Target, the SCP2 domain-containing protein from Thermocrinis: MLKATSEDIKIELRALAHKLEEGHREKLTKISPPILVAIELPHSFEKVLFLVGEGKIKEVHQEDISDSKIYLGYREFKRLLEKPQRILQYIASGRVRIKGDLRRVLSSLEVLSE

Starting nanobody, numbered sequentially along the chain: QVQLQESGGGLVQAGGSLRLSCVASGRVSSIFLMVWFRQAPGKERKFVAAIFGSRINYAESVKGRFTISRDNAKNTVHLQMNSLKPEDTAVYYCHSITNNGEDEYWGKGTQVTVSS

Computed backbone of the complex, before any changes:
């Protein structure tokens, strides 16, 4: 099985963002101000950036749009979708990095995980 | 601006127990996530347990045997280690990450040696 290309991964992430937005719109209104989620692509220096909150998950192209940011690789992102409780371990080990208000980022992510 | 000091290490026989403590001092109001790591000779430092408010996470290798707890009044985090095995032998480090995620602090470590 060949690895997905960077473009295939971007398409997947955009589709997932749309699905999560549709399924969690009410919960997303509780996240204010929005947080930035930066997903680092494997085998590349590229990131895909999403601004999450105020009822939306919107792809953006600049990191400085939010004071609170979470950075993780594509693989860590996929694993956290399956087991969100692993977030503390990933933060502790540097596999997930948070800048800005760590408490608010974690509380915001908890709102979305059910 | 934050100092972390571990204590409670020592030599113990397999099946025994130890209780580690990590006392935080300095600008402790900036401490947010408290973590235990361990490093065996010749190996990478590995995650053991973390605590943030009511949220707790353990490495699989220690679940059911180790318990992390926090005493906010004393700015102290504990690691109760039961049913110790020789493979738990390591230097145990206390680690903290501040709320903004930019400042990290490490203790100097405490040796735990588990004999067979």
């Amino acid at each position: 099985m060949l690895k997905a290309t960077s473009e295939d991964i971007k398409i997947e992430l955009r589709a997932l963002a749309h699905k999560l937005e549709e399924g969690h719109r009410e919960k997303l209104t509780k996240i204010s101000p929005p947080i930035l989620v930066a997903i680092e692509l494997p085998h590349s220096f590229e990131k895909v950036l999403f601004l999450v909150g105020e009822g939306k998950i919107k792809e953006v192209h600049q990191e400085d749009i939010s004071d609170s940011k979470i950075y993780l690789g594509y693989r860590e992102f996929k694993r956290l979708l399956e087991k969100p409780q692993r977030i503390l371990q990933y933060i502790a080990s540097g596999r997930v990095r948070i800048k800005g208000d760590l408490r608010r980022v974690l509380s915001s992510l908890e709102v979305l995980s059910e | 601006q934050v100092q972390l000091q571990e204590s409670g290490g020592g030599l113990v026989q397999a099946g025994g127990s130890l209780r580690l403590s990590c006392v935080a001092s300095g600008r402790v109001s900036s401490i947010f996530l408290m973590v235990w790591f361990r490093q065996a000779p010749g190996k990478e430092r590995k995650f053991v347990a973390a605590i943030f408010g009511s949220r707790i996470n353990y490495a699989e290798s220690v679940k059911g045997r180790f318990t992390i707890s926090r005493d906010n009044a004393k700015n102290t985090v504990h690691l109760q280690m039961n049913s110790l095995k020789p493979e738990d032998t390591a230097v145990y480090y206390c680690h903290s990450i501040t709320n903004n995620g930019e400042d990290e602090y490490w203790g100097k470590g405490t040796q735990v040696t588990v004999s067979s």

All structures and binding outcomes here are computed predictions, with no affinity measurements behind them.

## Mutant 1: R55S

R55, in the binder's CDR2, forms a salt bridge with E110 on a target helix. With serine here, the design is predicted to bind much worse and is dropped. No reliable pose emerges, but a short, neutral side chain probably cannot replace the charge pairing.

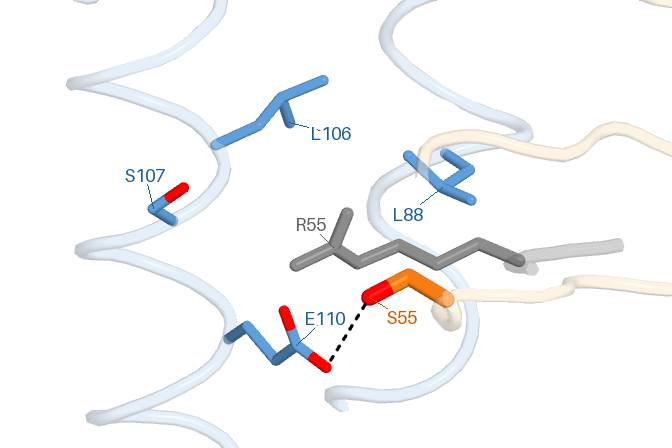
R55S near target L88, L106, S107 and E110, with the old side chain gray, the new one orange and target residues blue. Only one of the repeated predictions is pictured each time, with dashes for its possible hydrogen bonds; a bond that most other predictions lack is treated as absent in the text.

## Mutant 2: G101F

The binder's G101, in CDR3, only grazes target I98 and G100. Phenylalanine is predicted to weaken binding sharply, so glycine stays. The pose is too uncertain to interpret, though the loop may need glycine's flexibility or small size.

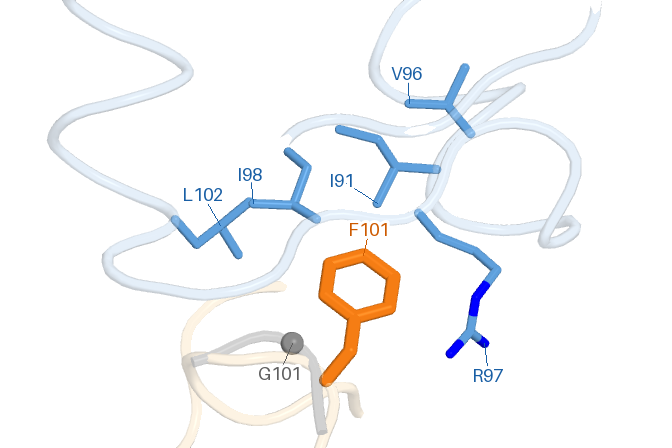
G101F with target I91, V96, R97, I98 and L102.

## Mutant 3: N57S

N57, in the binder's CDR2, hydrogen-bonds to the backbone of target Q89. The mutant is predicted to bind better and becomes the running best. S57 rests against target L88 instead, while the binder's N99 loses a hydrogen bond to the target L102 backbone. A smaller residue may let CDR2 sit more comfortably against the helix.

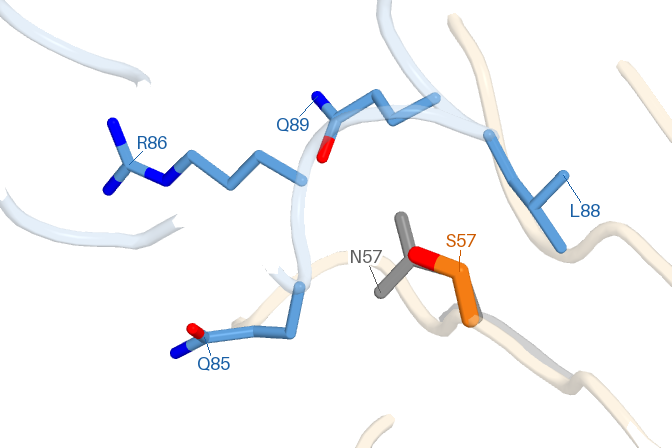
N57S with target Q85, R86, L88 and Q89.

## Mutant 4: N99R

The binder's N99, in CDR3, hydrogen-bonds to target D101 and the R103 backbone, and pairs backbone to backbone with L102. Arginine is predicted to weaken binding and is not kept. Only the backbone pairing survives. Despite its positive charge, arginine forms no salt bridge with D101, probably because it is too long for the site.

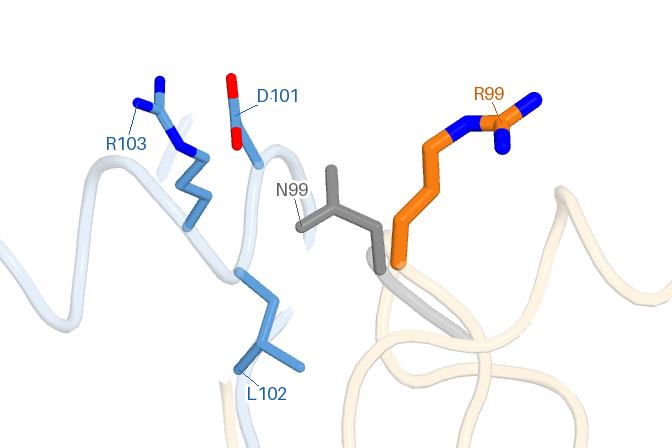
N99R with target D101, L102 and R103.

## Mutant 5: N99Y

Tyrosine replaces the same binder asparagine, with its bonds to target D101, L102 and R103. This mutant is predicted to bind far worse than the running best. Y99 lies against R103 and hydrogen-bonds to it, but the links to D101 and L102 vanish. The ring likely keeps CDR3 from approaching the target backbone closely.

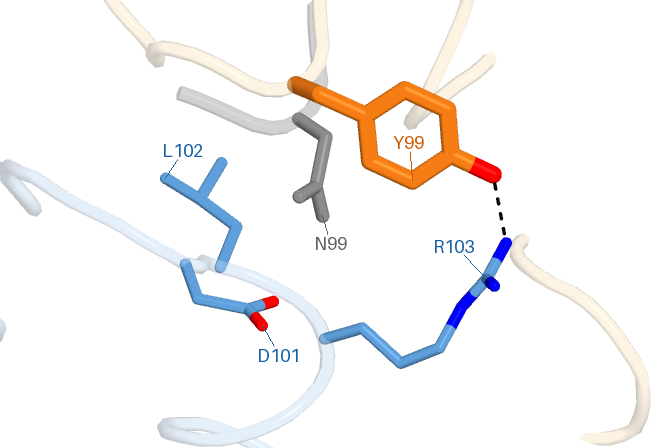
N99Y with target D101, L102 and R103.

## Mutant 6: N99F

Phenylalanine now takes the place of binder N99, which bonds along target D101 to R103. It is predicted to weaken binding greatly, and N99 remains. F99 packs against R103, and the binder's F32 picks up target L106, but the hydrogen bonds at position 99 are gone. Nonpolar contact seems a poor substitute for them.

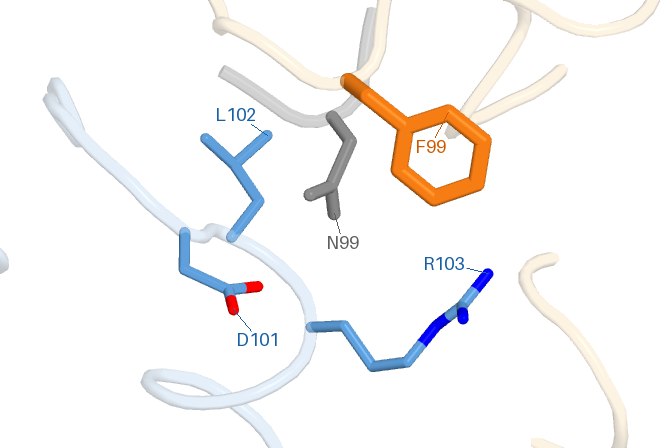
N99F with target D101, L102 and R103.

## Mutant 7: E102S

The binder's E102, in CDR3, brushes K99 on a target strand. Predicted binding is essentially unchanged, and the running best keeps its glutamate. S102 has no lasting contact with the target, which suggests that the nearby opposite charges contribute little.

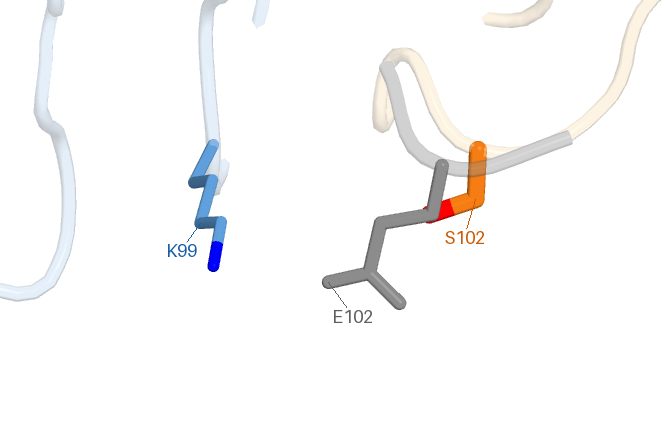
E102S with target K99.

## Mutant 8: F32S

F32, in the binder's CDR1, leans on target R103. Serine is predicted to strengthen binding, making F32S + N57S the running best. S32 has no steady contact, but its neighbor L33 trades target I91 for A92 and L102. Binder F37 loses target A92, and binder F52 loses L88. Removing the ring may let the binder settle differently on the helices.

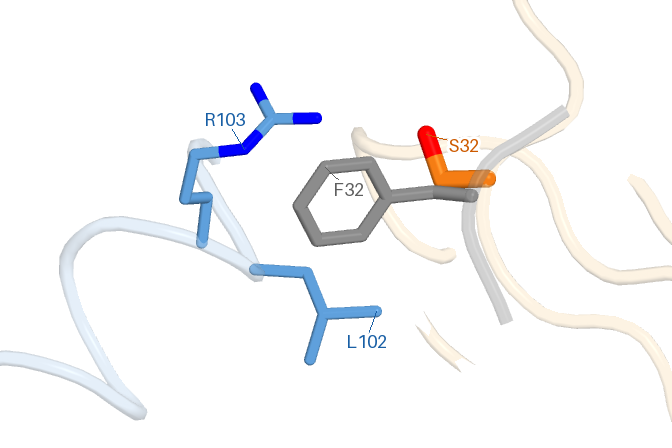
F32S with target L102 and R103.

## Mutant 9: N99R

In the F32S + N57S background, binder N99 still bonds to target D101, L102 and R103. With arginine in its place, the design is predicted to bind worse and is set aside. R99 holds only the backbone pairing with L102, so trimming residue 32 apparently does not help a long side chain fit here.

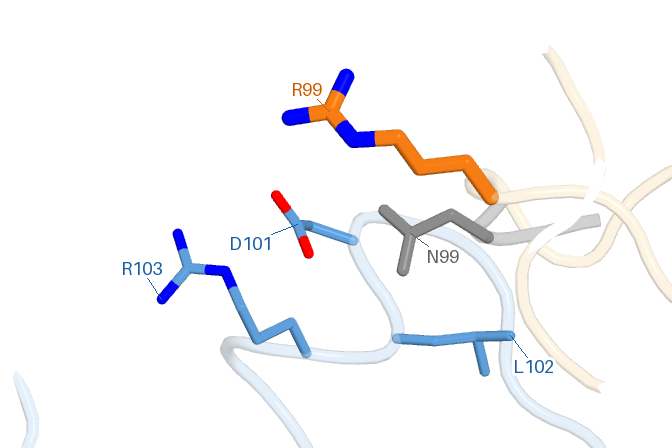
N99R with target D101, L102 and R103.

## Mutant 10: F52Y

F52, in the binder's CDR2, packs against target L102, R103 and L106. Adding a hydroxyl is predicted to weaken binding severely, so phenylalanine stays. Y52 touches L88 in place of L102. Binder L33 moves from L102 to I91 and F37 regains A92, while the hydrogen bonds from binder R55 to target S107 and binder N99 to target D101 break. The hydroxyl probably fits poorly among the leucines and displaces the binder.

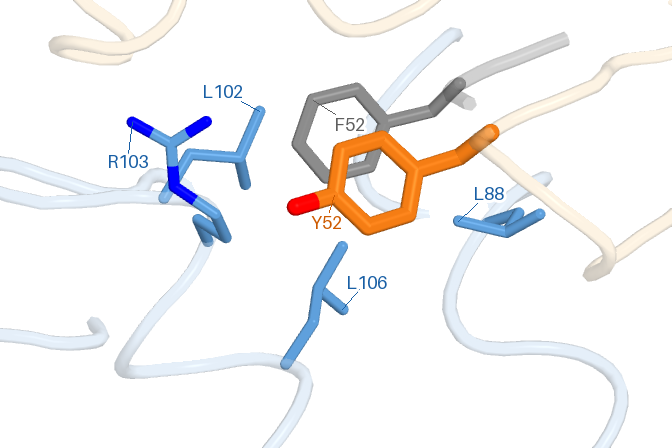
F52Y with target L88, L102, R103 and L106.

## Mutant 11: G101P

Proline replaces the binder's G101, which lightly touches target I98 and G100. The mutant is predicted to bind much worse and is discarded. P101 makes no stable contact, and the packing rearranges: binder L33 leaves A92 and L102 for I91, F37 shifts from S93 to A92, and F52 gains L88. As with phenylalanine, the loop may lose a backbone shape that glycine allows.

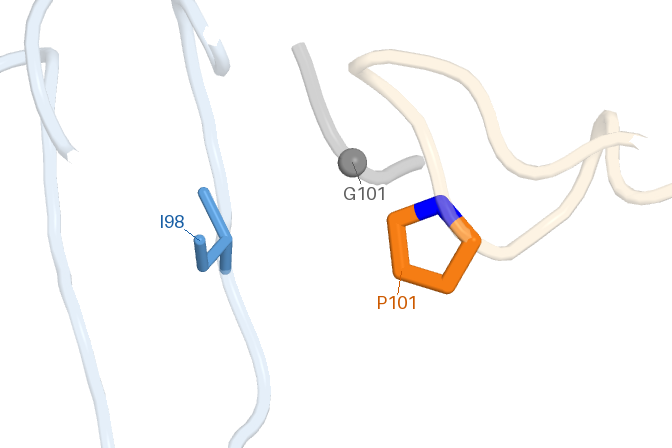
G101P with target I98, the old binder laid onto the new pose.

## Mutant 12: S57T

The binder's S57 sits against target L88. Threonine, just a methyl group larger, is predicted to weaken binding, and serine is retained. T57 touches both L88 and Q89, but binder A50 loses L88, and binder N99 loses its hydrogen bonds to target D101 and the R103 backbone. The added bulk may nudge the binder enough to disturb CDR3.

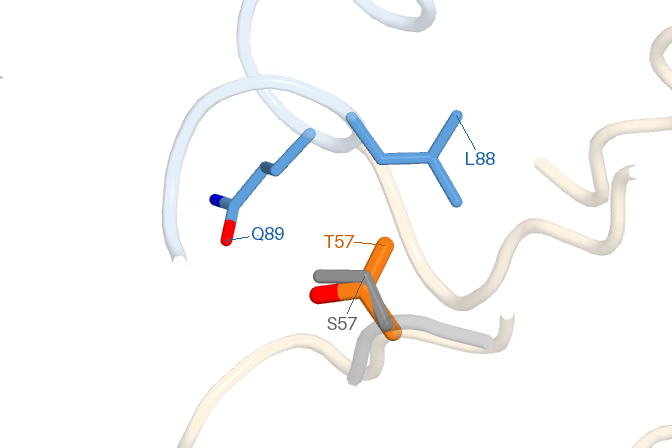
S57T with target L88 and Q89.

## Mutant 13: N100S

The binder's N100, in CDR3, forms a backbone-to-backbone hydrogen bond with G100 in a target loop. With serine, the design is predicted to bind better, and F32S + N57S + N100S becomes the running best. The backbone bond persists, while binder L33 adds target I91 and binder N99 packs against D101. The smaller side chain may let CDR3 lie closer to the target.

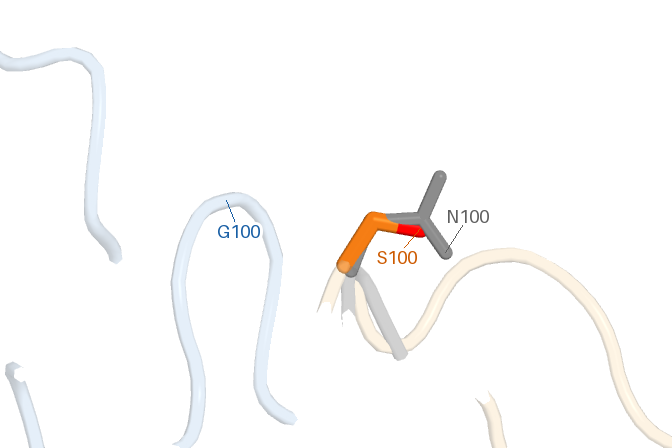
N100S with target G100.

## Mutant 14: N99R

Binder N99 now packs against target D101 and L102, and hydrogen-bonds to D101 and the backbones of L102 and R103. Here arginine is predicted to weaken binding drastically, leaving the running best unchanged. Only the backbone pairing with L102 remains, and binder L33 also loses L102. The penalty may be larger than before because asparagine fits more snugly in this background.

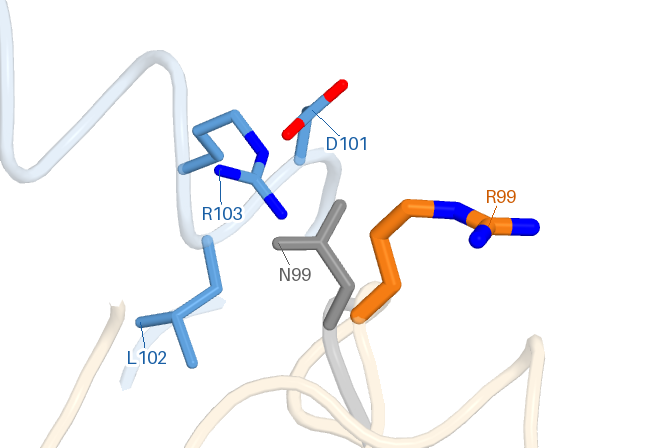
N99R with target D101, L102 and R103.

## Mutant 15: R55S

In the running best, binder R55 lies along target L106, hydrogen-bonds to S107 and forms the salt bridge with E110. The serine mutant is predicted to bind far worse and is not carried forward. S55 merely skims L88 and E110. Binder F37 and F52 gain A92 and L88 respectively, but L33 loses L102 and N99 loosens its hold on D101 and L102. Arginine's reach and charge appear to steady the whole interface.

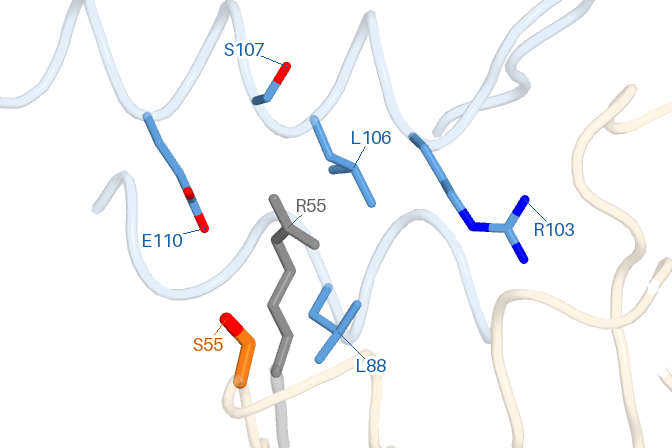
R55S with target L88, R103, L106, S107 and E110.

## Mutant 16: G101P

Beside the new S100, the binder's G101 has only a faint contact with target I98. Proline is predicted to weaken binding heavily and is dropped. P101 has no persistent contact, and binder L33 loses A92 and L102. Binder R55 moves from L106 to L88, F52 also gains L88, and F37 gains A92. Such distant changes suggest that the shape of CDR3 influences the whole pose.

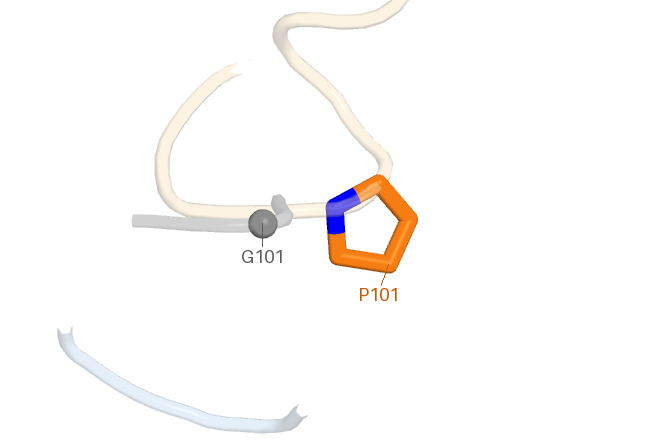
G101P, with the old binder laid onto the new pose and no target residue close enough to draw.

## Mutant 17: F52Y

Binder F52 still covers target L102, R103 and L106 in the triple mutant. With tyrosine, the design is predicted to bind much worse, so F52 is kept. The ring again swaps L102 for L88. Binder L33 loses L102, R55 loses its bond to S107, and N99 no longer packs against D101. The repeated shift suggests that this patch does not readily accommodate a hydroxyl.

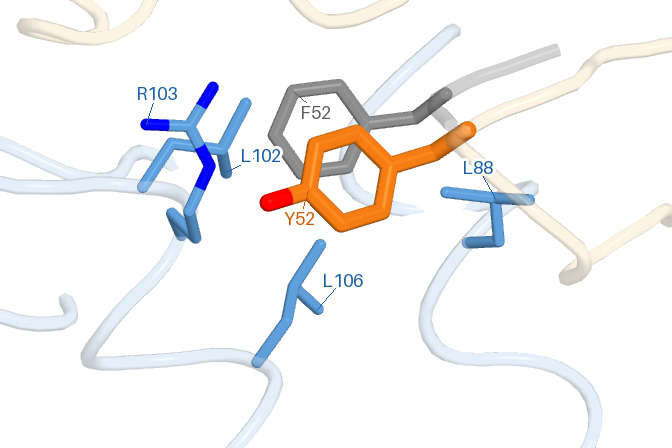
F52Y with target L88, L102, R103 and L106.

## Mutant 18: S57Y

Tyrosine replaces binder S57, which rests on target L88. The mutation is predicted to weaken binding greatly and is not adopted. No dependable pose is available to explain this, but the results with asparagine, threonine and tyrosine all fit a site with little room.

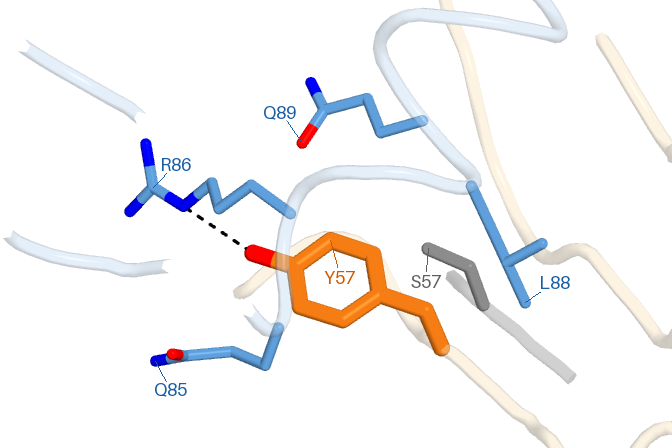
S57Y with target Q85, R86, L88 and Q89.

## The resulting design

The overall best is F32S + N57S + N100S. It is predicted to bind far better than the starting nanobody, with a confidently modelled interface.

Final sequence: QVQLQESGGGLVQAGGSLRLSCVASGRVSSISLMVWFRQAPGKERKFVAAIFGSRISYAESVKGRFTISRDNAKNTVHLQMNSLKPEDTAVYYCHSITNSGEDEYWGKGTQVTVSS

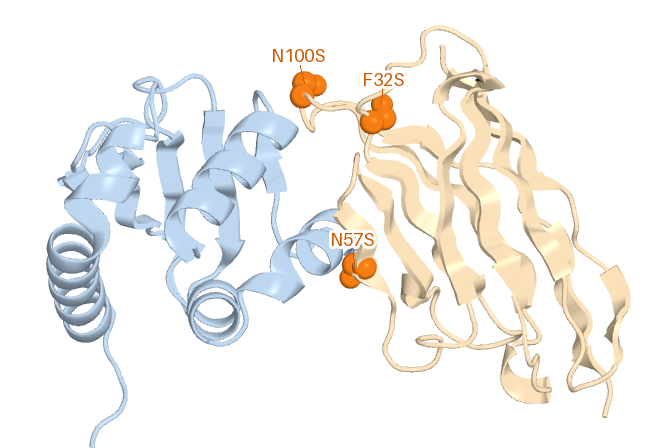
The final complex, with the target pale blue, the binder pale orange and the side chains that differ from the start as orange spheres.

## What this target wants

The predictions favor nonpolar packing on the target's helices. Binder L33 covers I91, A92 and L102, while V35, F37, F47 and A50 meet the stretch from L88 to S93. These binder positions are not mutated here, so their roles rest on modelled contacts alone. Binder position 52 favors phenylalanine against target L102, R103 and L106, and even tyrosine is poorly tolerated.

The favored polar contacts come from CDR2 and CDR3. A long, positive arginine at binder position 55 reaches target S107 and E110, which serine cannot replace. A compact asparagine at 99 bonds to target D101 and the backbones of L102 and R103, and binder residue 100 pairs through its backbone with target G100.

Around these anchors, the predictions favor small residues: serine at binder positions 32, 57 and 100, and glycine at 101. Position 102 is about equally suited to glutamate or serine. The changes to avoid are extra bulk at 57, long or aromatic side chains at 99, and phenylalanine or proline at 101, where glycine seems to matter despite making little contact.